A nanobody against the LexA repressor

The surface that the binder covers is a patch of helices and neighbouring loops, where aromatic side chains lie among charged and polar ones. It belongs to LexA from Pseudomonadota, the repressor of the bacterial response to DNA damage. Every structure and every effect on binding described here is computed, not measured.

Target sequence: MTPRQEQVLAFVRRFKAENQMPPTRMEIAAHFGFRSPNAAEEHLRALAKKGHVFLKPNCARGIYVTGD

Starting nanobody: DVQLVESGGGSVQAGGSLRLSCAASGKTSSIFNMGWFRQAPGKEREGVAAGYVRLGSTYYADSVKGRFTVSLDNAENTVYLQMNSLKPEDTALYYCAAKDFYSLHPLEPEKYDYWGQGTQVTVSS

A model of the two together, with the target as the first chain:
């Protein structure tokens, strides 16, 4: 994982621990200062390709960390 | 750590206005939620108005919607509460609070990590 990918994964884990549900793409983008939710989606898809998350289609909060 | 200092409390007649300020100092880059809470004698502390620092979204208790406005000044690490059309039932000790992460329940006091000392607001009939 790249350092930014590690930060995104850690944010997803902490957000879920604090709120009992995963963050949306918009919430990820706002946290990291991305200009759009699409940038958050690109990071999430990279994490999913590497097996770190599962992304449920058509679900705004459908981000599930593998091994949780 | 983060320190919060409230100001702007006082006594006003019903229908009047007050503006509360809360200055944050210390490790403020870690703050993601800020909000205003109040506690009247014999009652539990309740959420009044809150916002996400980086998102800009704001939330209000039903009892204050349309009368109170929360605003955030990220450059000065300050949150404001403009209170208009004040009623005697708004009389309370008002607290500023901050959280070092996001909460989907921004008006719940138990979710907040840092608290100010409180500033008294008294509204006479």
């Amino acid at each position: 994982m790249t350092p930014r990918q590690e930060q995104v994964l850690a944010f997803v884990r902490r957000f879920k621990a604090e709120n009992q549900m995963p963050p949306t793409r918009m919430e990820i983008a706002a946290h990291f200062g991305f200009r759009s939710p699409n940038a958050a989606e690109e990071h999430l898809r990279a994490l999913a390709k590497k097996g770190h998350v599962f992304l449920k289609p058509n679900c705004a909060r459908g981000i599930y960390v593998t091994g949780d | 750590d983060v320190q919060l200092v409230e100001s702007g409390g006082g006594s006003v007649q019903a229908g009047g206005s007050l503006r509360l300020s809360c200055a944050a100092s210390g490790k403020t880059s870690s703050i993601f939620n800020m909000g205003w809470f109040r506690q009247a004698p014999g009652k539990e502390r309740e959420g009044v108005a809150a916002g996400y620092v980086r998102l800009g979204s704001t939330y209000y208790a039903d009892s204050v919607k349309g009368r109170f406005t929360v605003s955030l000044d990220n450059a000065e690490n300050t949150v404001y509460l403009q209170m208009n059309s004040l009623k005697p039932e708004d009389t309370a000790l008002y607290y500023c609070a901050a959280k070092d992460f996001y909460s989907l329940h921004p008006l719940e006091p138990e979710k907040y990590d840092y608290w100010g000392q409180g500033t008294q607001v008294t509204v006479s009939s």

Residues are numbered sequentially along each chain, not by an antibody scheme. Replacements are always in the binder, and each candidate is made from and compared with the incumbent, the best design so far. The first incumbent is the starting nanobody, which cannot be placed reliably on the target.

The first candidate carries K99R and F101W in CDR3 and is expected to be a weaker binder. One replacement keeps a positive charge and the other enlarges an aromatic ring. Neither design has a dependable pose, so contacts cannot explain the difference.

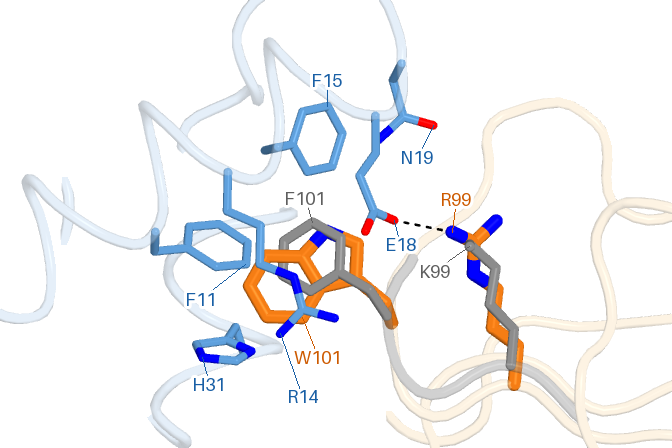
K99R and F101W near target F11, R14, F15, E18, N19 and H31, with old side chains gray, new ones orange and target residues blue. Here and below, any dashes link polar atoms that lie close in one sampled model; the text counts only contacts that most of the models share.

With F101I and L104M, also in CDR3, the expectation is again a weaker binder. Both positions stay hydrophobic, trading a ring for a branched chain and a branched chain for a flexible one. The pose remains uncertain, and the starting design stays.

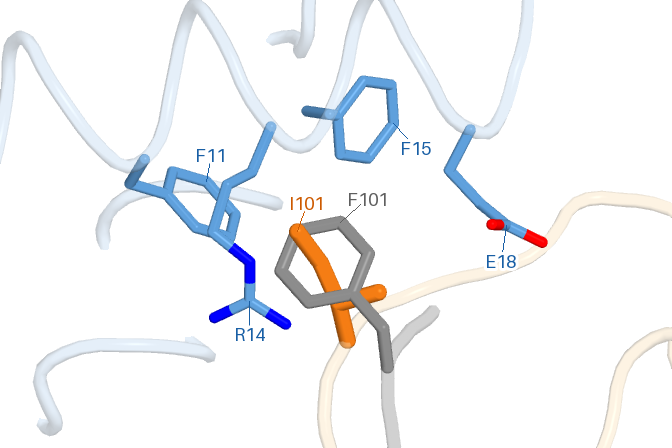
F101I with target F11, R14, F15 and E18.

F32K in CDR1 together with H105F in CDR3 is expected to give a stronger binder. A credible pose now appears, in which binder K32 grazes target H31 and binder F105 brushes target N19. Such light contacts hardly explain the gain, and neither replacement can be credited alone. This candidate becomes the incumbent.

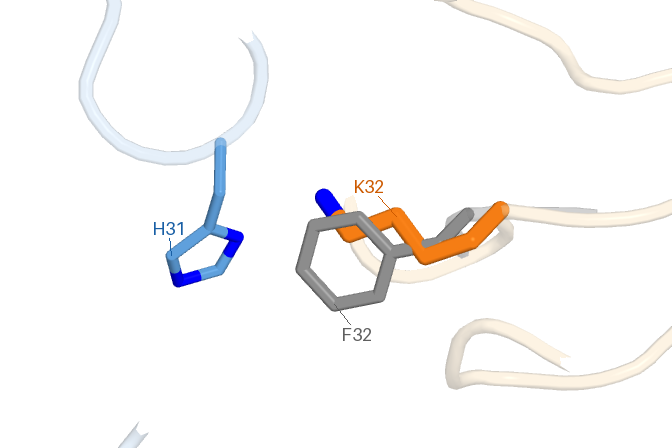
F32K with target H31.

The CDR3 pair F101S and Y102L is expected to be a much weaker binder. In the incumbent, binder F101 rests against target F11, R14, F15 and E18. Binder Y102 lies against target F11, F15 and H31, with a hydrogen bond to H31 and another through its backbone to N19. The candidate has no reliable pose, plausibly because serine and leucine cannot fill the space of two rings.

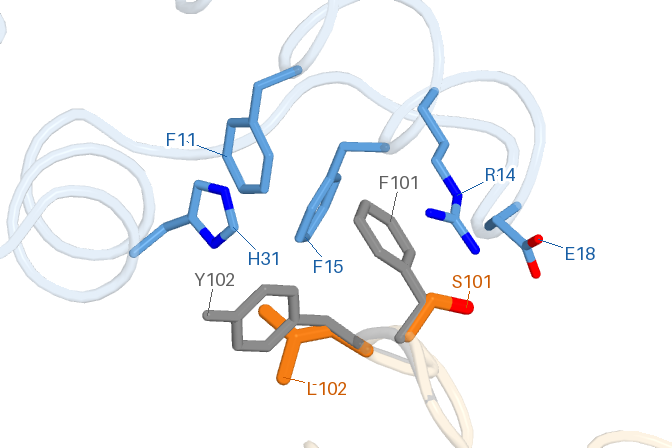
F101S and Y102L, laid onto the earlier design's pose, with target F11, R14, F15, E18 and H31.

F101L with Y102F also makes for a much weaker binder in prediction. Leucine keeps position 101 hydrophobic, and phenylalanine keeps the ring at 102 while dropping the hydroxyl, yet the pose dissolves. Hydrophobicity alone seems insufficient here, though the losses of one ring and one hydroxyl cannot be separated.

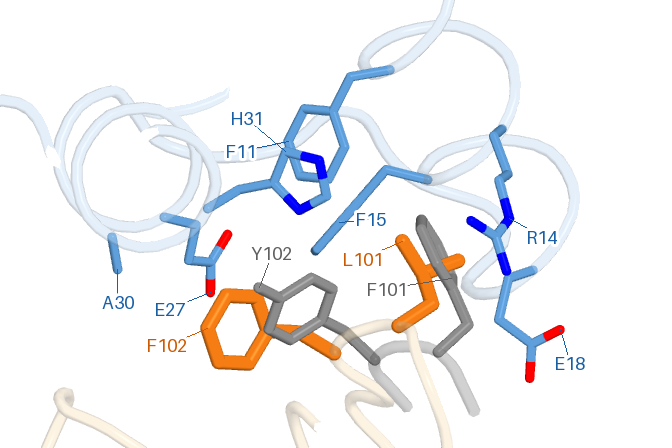
F101L and Y102F with target F11, R14, F15, E18, E27, A30 and H31.

Next come D100F and Y102S in CDR3, and a much weaker binder is expected. Binder D100 forms a salt bridge with target R14 in the incumbent, which phenylalanine cannot do, and serine is too short to reproduce the packing of Y102. Either loss could be why the candidate no longer settles into a position.

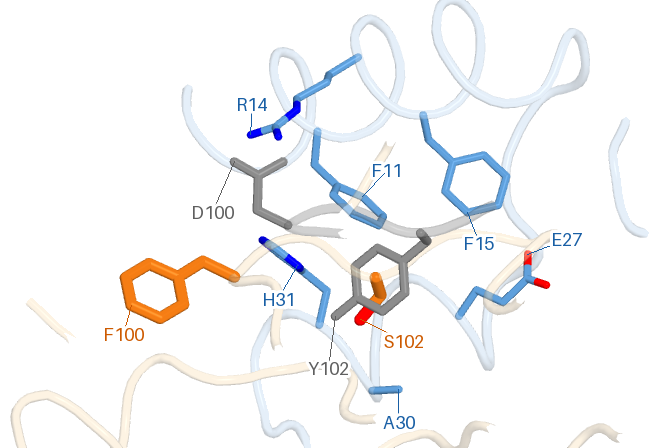
D100F and Y102S with target F11, R14, F15, E27, A30 and H31.

The candidate with F105R and Y112M, both in CDR3, is expected to be a stronger binder. Arginine at 105 only skims target N19, as phenylalanine did, and position 112 has no lasting contact before or after. The contacts leave the gain unexplained. Both replacements pass into the new incumbent.

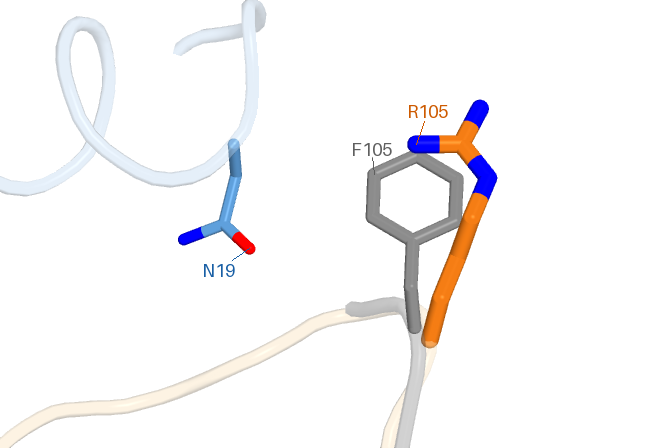
F105R with target N19.

Combining K99H with the reversal R105F is expected to produce a much weaker binder. The incumbent has a salt bridge from binder K99 to target E18, along with the faint touch of R105 on target N19, whereas the candidate cannot be placed with confidence. Histidine is shorter than lysine and mostly uncharged, so the missing salt bridge is a suspect, but two positive charges go at once.

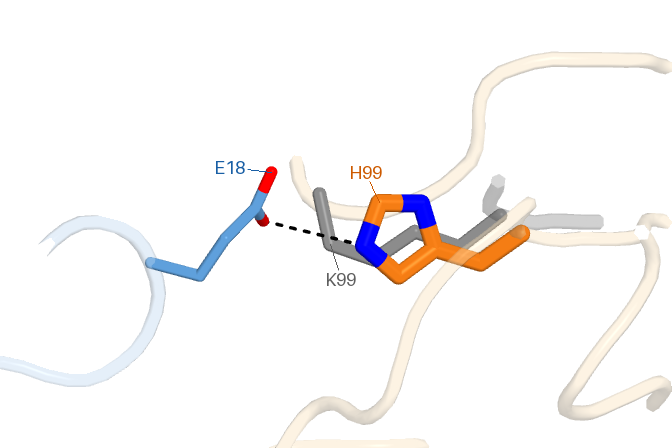
K99H with target E18.

N33T alone, in CDR1, is expected to be a stronger binder. Neither asparagine nor threonine holds a steady contact with the target. The branched threonine may help support the binder's loops, although the contacts do not show this. The incumbent now includes T33.

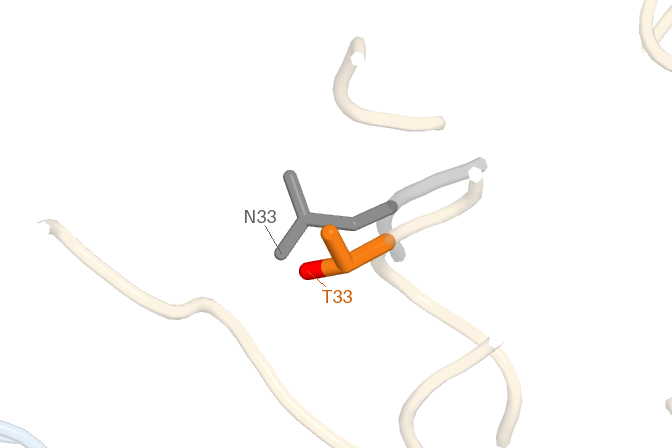
N33T, with no target residue close enough to draw.

K99H by itself gives what is expected to be a weaker binder. The salt bridge to target E18 becomes a hydrogen bond. With the replacement isolated, the likely reading is that this acidic residue is better served by a full positive charge than by a merely polar partner.

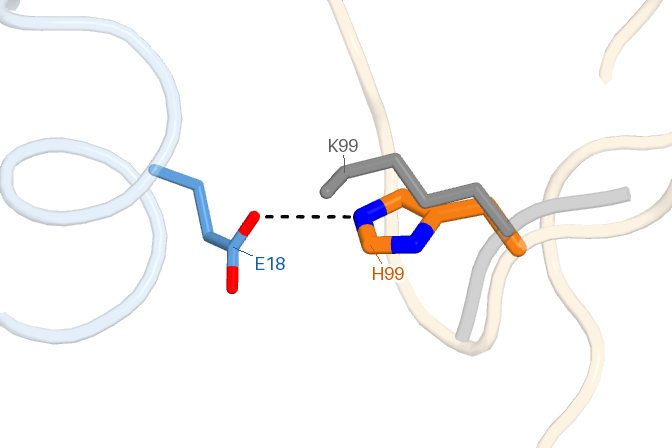
K99H on its own, with target E18.

When V53I in CDR2 accompanies K99H, the prediction is still a weaker binder. Position 53 makes no consistent target contact as either valine or isoleucine, and H99 again offers target E18 a hydrogen bond in place of the salt bridge. The extra carbon does not make up the difference.

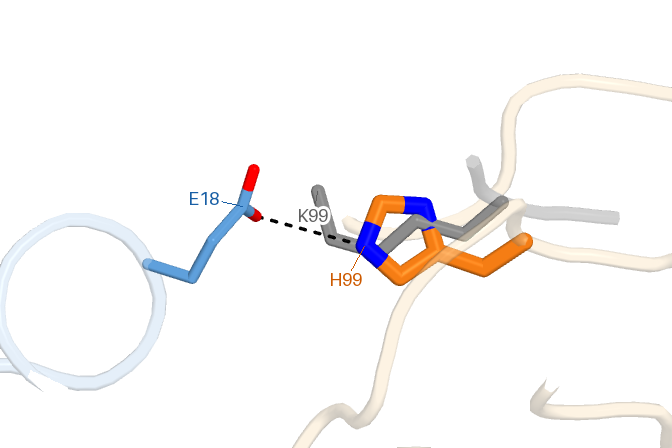
K99H, from the candidate with V53I, with target E18.

K99H paired with E108R in CDR3 is likewise expected to be a weaker binder. Position 108 has no stable contact with either charge, while H99 hydrogen bonds to target E18 as before. Positive charge added elsewhere on the loop apparently does not substitute for a charge beside E18, and the incumbent keeps K99.

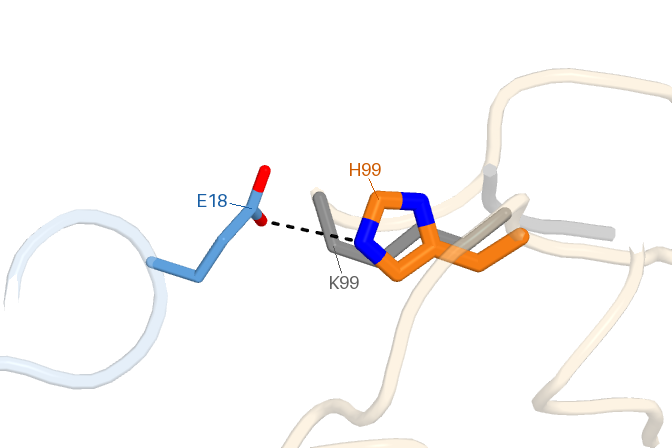
K99H, from the candidate with E108R, with target E18.

Two CDR2 replacements, Y52L and S57T, are expected to make a much stronger binder. Neither position engages the target steadily, before or after, and binder L104 even loses its packing against target R61. The contacts do not account for the improvement. A change in how CDR2 sits is one possibility, and the credit belongs to the pair, which enters the incumbent.

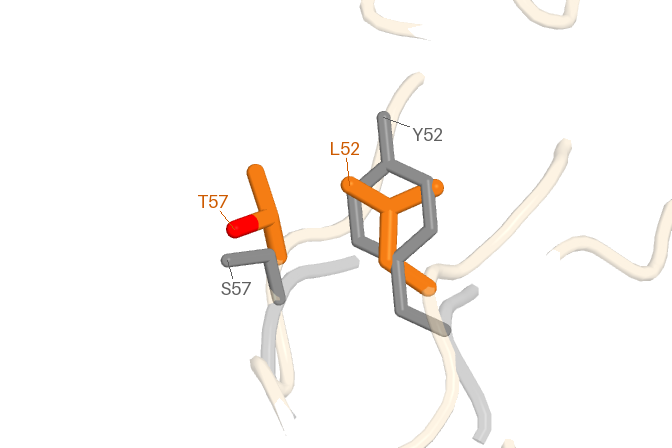
Y52L and S57T, with no target residue close enough to draw.

L104F in CDR3 is expected to be a much weaker binder. Like leucine, phenylalanine nestles against target F15, N19 and M21 and keeps the backbone hydrogen bond to N19. Over in CDR2, however, binder L55 loses contact with target A30. The larger, rigid ring may fit this spot poorly and shift the binder, so the same neighbours need not mean an equally good fit.

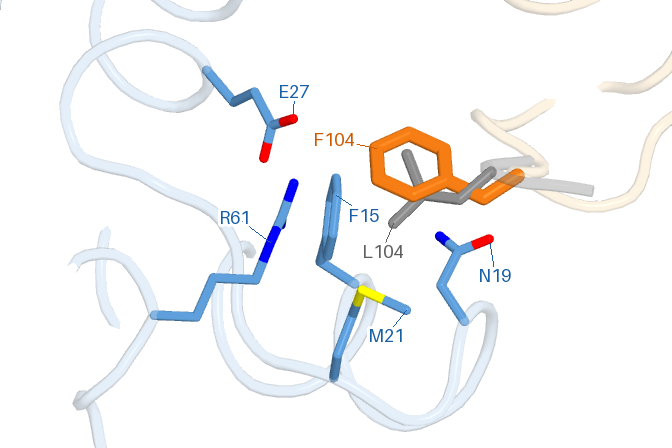
L104F with target F15, N19, M21, E27 and R61.

For K99H with P106A in CDR3, predicted binding is about unchanged. H99 exchanges the salt bridge for a hydrogen bond to target E18 and this time also presses against that residue, while position 106 has no steady contact in either form. The added packing, a loop freed of a proline or the revised CDR2 might offset the lost charge. The incumbent stays.

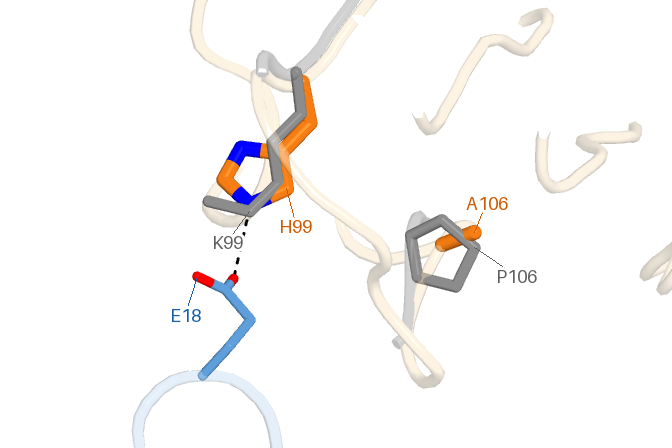
K99H and P106A with target E18.

T28I in CDR1 with P109A in CDR3 is expected to bind about as well as the incumbent. Neither position makes a lasting target contact before or after, which fits the lack of effect. The pair is not adopted.

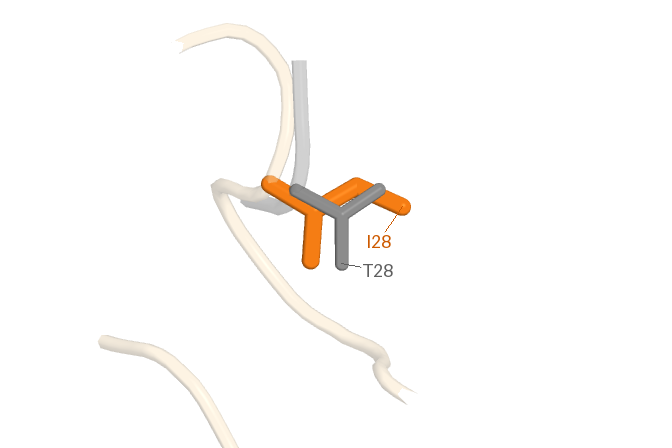
T28I, from the candidate with P109A, with no target residue close enough to draw.

R105F, now alone, is expected to be neither a stronger nor a weaker binder. By this stage R105 has no steady target contact, and phenylalanine gains packing against target M21 without a clear benefit. A new hydrophobic contact is not automatically an improvement, and the incumbent retains arginine.

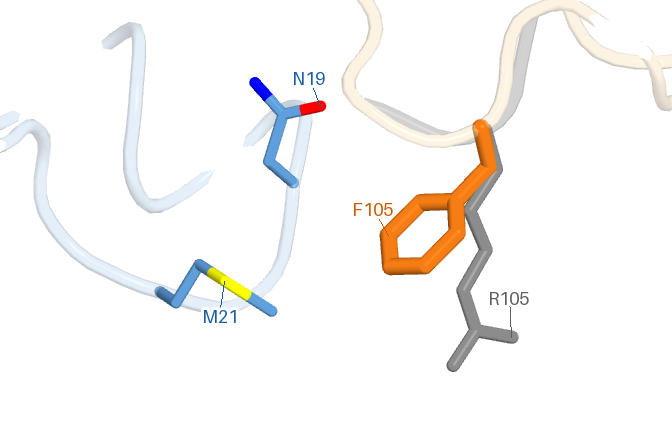
R105F with target N19 and M21.

The single replacement Y102L is expected to yield a weaker binder. Leucine keeps the contact with target F15 and the backbone hydrogen bond to N19 and picks up target E27, but it gives up F11 and both the packing and the hydrogen bond with H31. In CDR2, binder L55 gains contact with target M26, while binder R54 loses its hydrogen bond to the H31 backbone. Tyrosine probably suits this site because it offers a broad ring and a polar tip together.

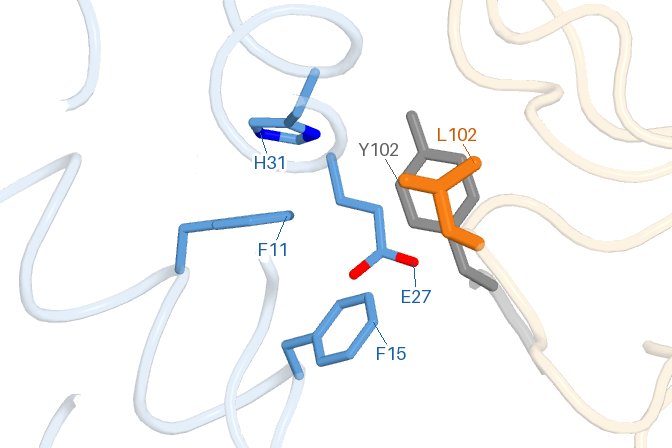
Y102L with target F11, F15, E27 and H31.

T28I without a partner leaves expected binding essentially where it was. Neither threonine nor isoleucine at this CDR1 position holds on to the target, so the more hydrophobic side chain has nothing evident to gain. It is not carried forward.

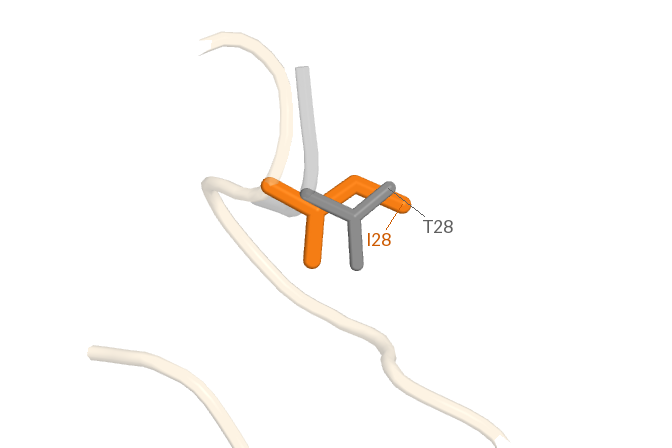
T28I on its own, with no target residue close enough to draw.

The best design overall is the incumbent established by Y52L and S57T. It differs from the start by F32K, N33T, Y52L, S57T, H105R and Y112M, has a confidently modelled interface, and is expected to be a much stronger binder than the starting nanobody.

Final sequence: DVQLVESGGGSVQAGGSLRLSCAASGKTSSIKTMGWFRQAPGKEREGVAAGLVRLGTTYYADSVKGRFTVSLDNAENTVYLQMNSLKPEDTALYYCAAKDFYSLRPLEPEKMDYWGQGTQVTVSS

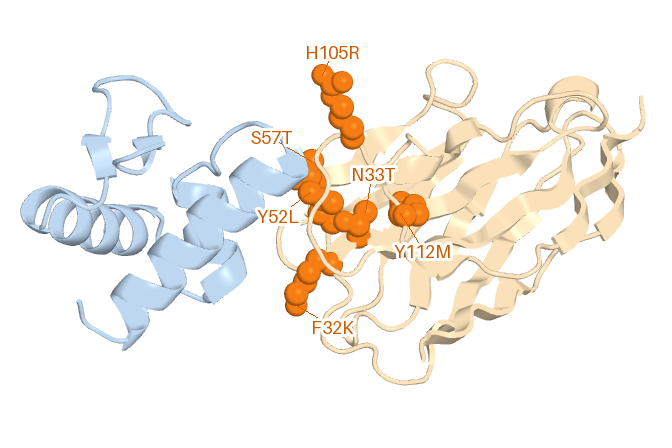
The whole final complex, with the target pale blue, the binder pale orange and the side chains that differ from the start as orange spheres.

The predictions favor an interface carried by CDR3 on the target's aromatic patch. Binder F101 covers target F11, R14, F15 and E18, and a phenylalanine seems to suit it, though it is only ever replaced alongside another residue. Position 102 favors tyrosine, which spans target F11, F15 and H31 and hydrogen bonds to H31. Position 104 favors leucine against target F15, N19 and M21, and the backbones of both 102 and 104 bond to N19. Lysine at 99 supplies a positive partner for target E18. From CDR2, R54 hydrogen bonds to the backbone of target A30 and H31, and L55 lies against E27 and A30, though neither is tested by replacement.

The predictions argue against shrinking the rings at 101 and 102, putting a bulky ring at 104 and, in most settings, exchanging K99 for histidine. They favor keeping those contact residues and varying the positions around them, since every gain here comes from replacements that touch the target lightly or not at all.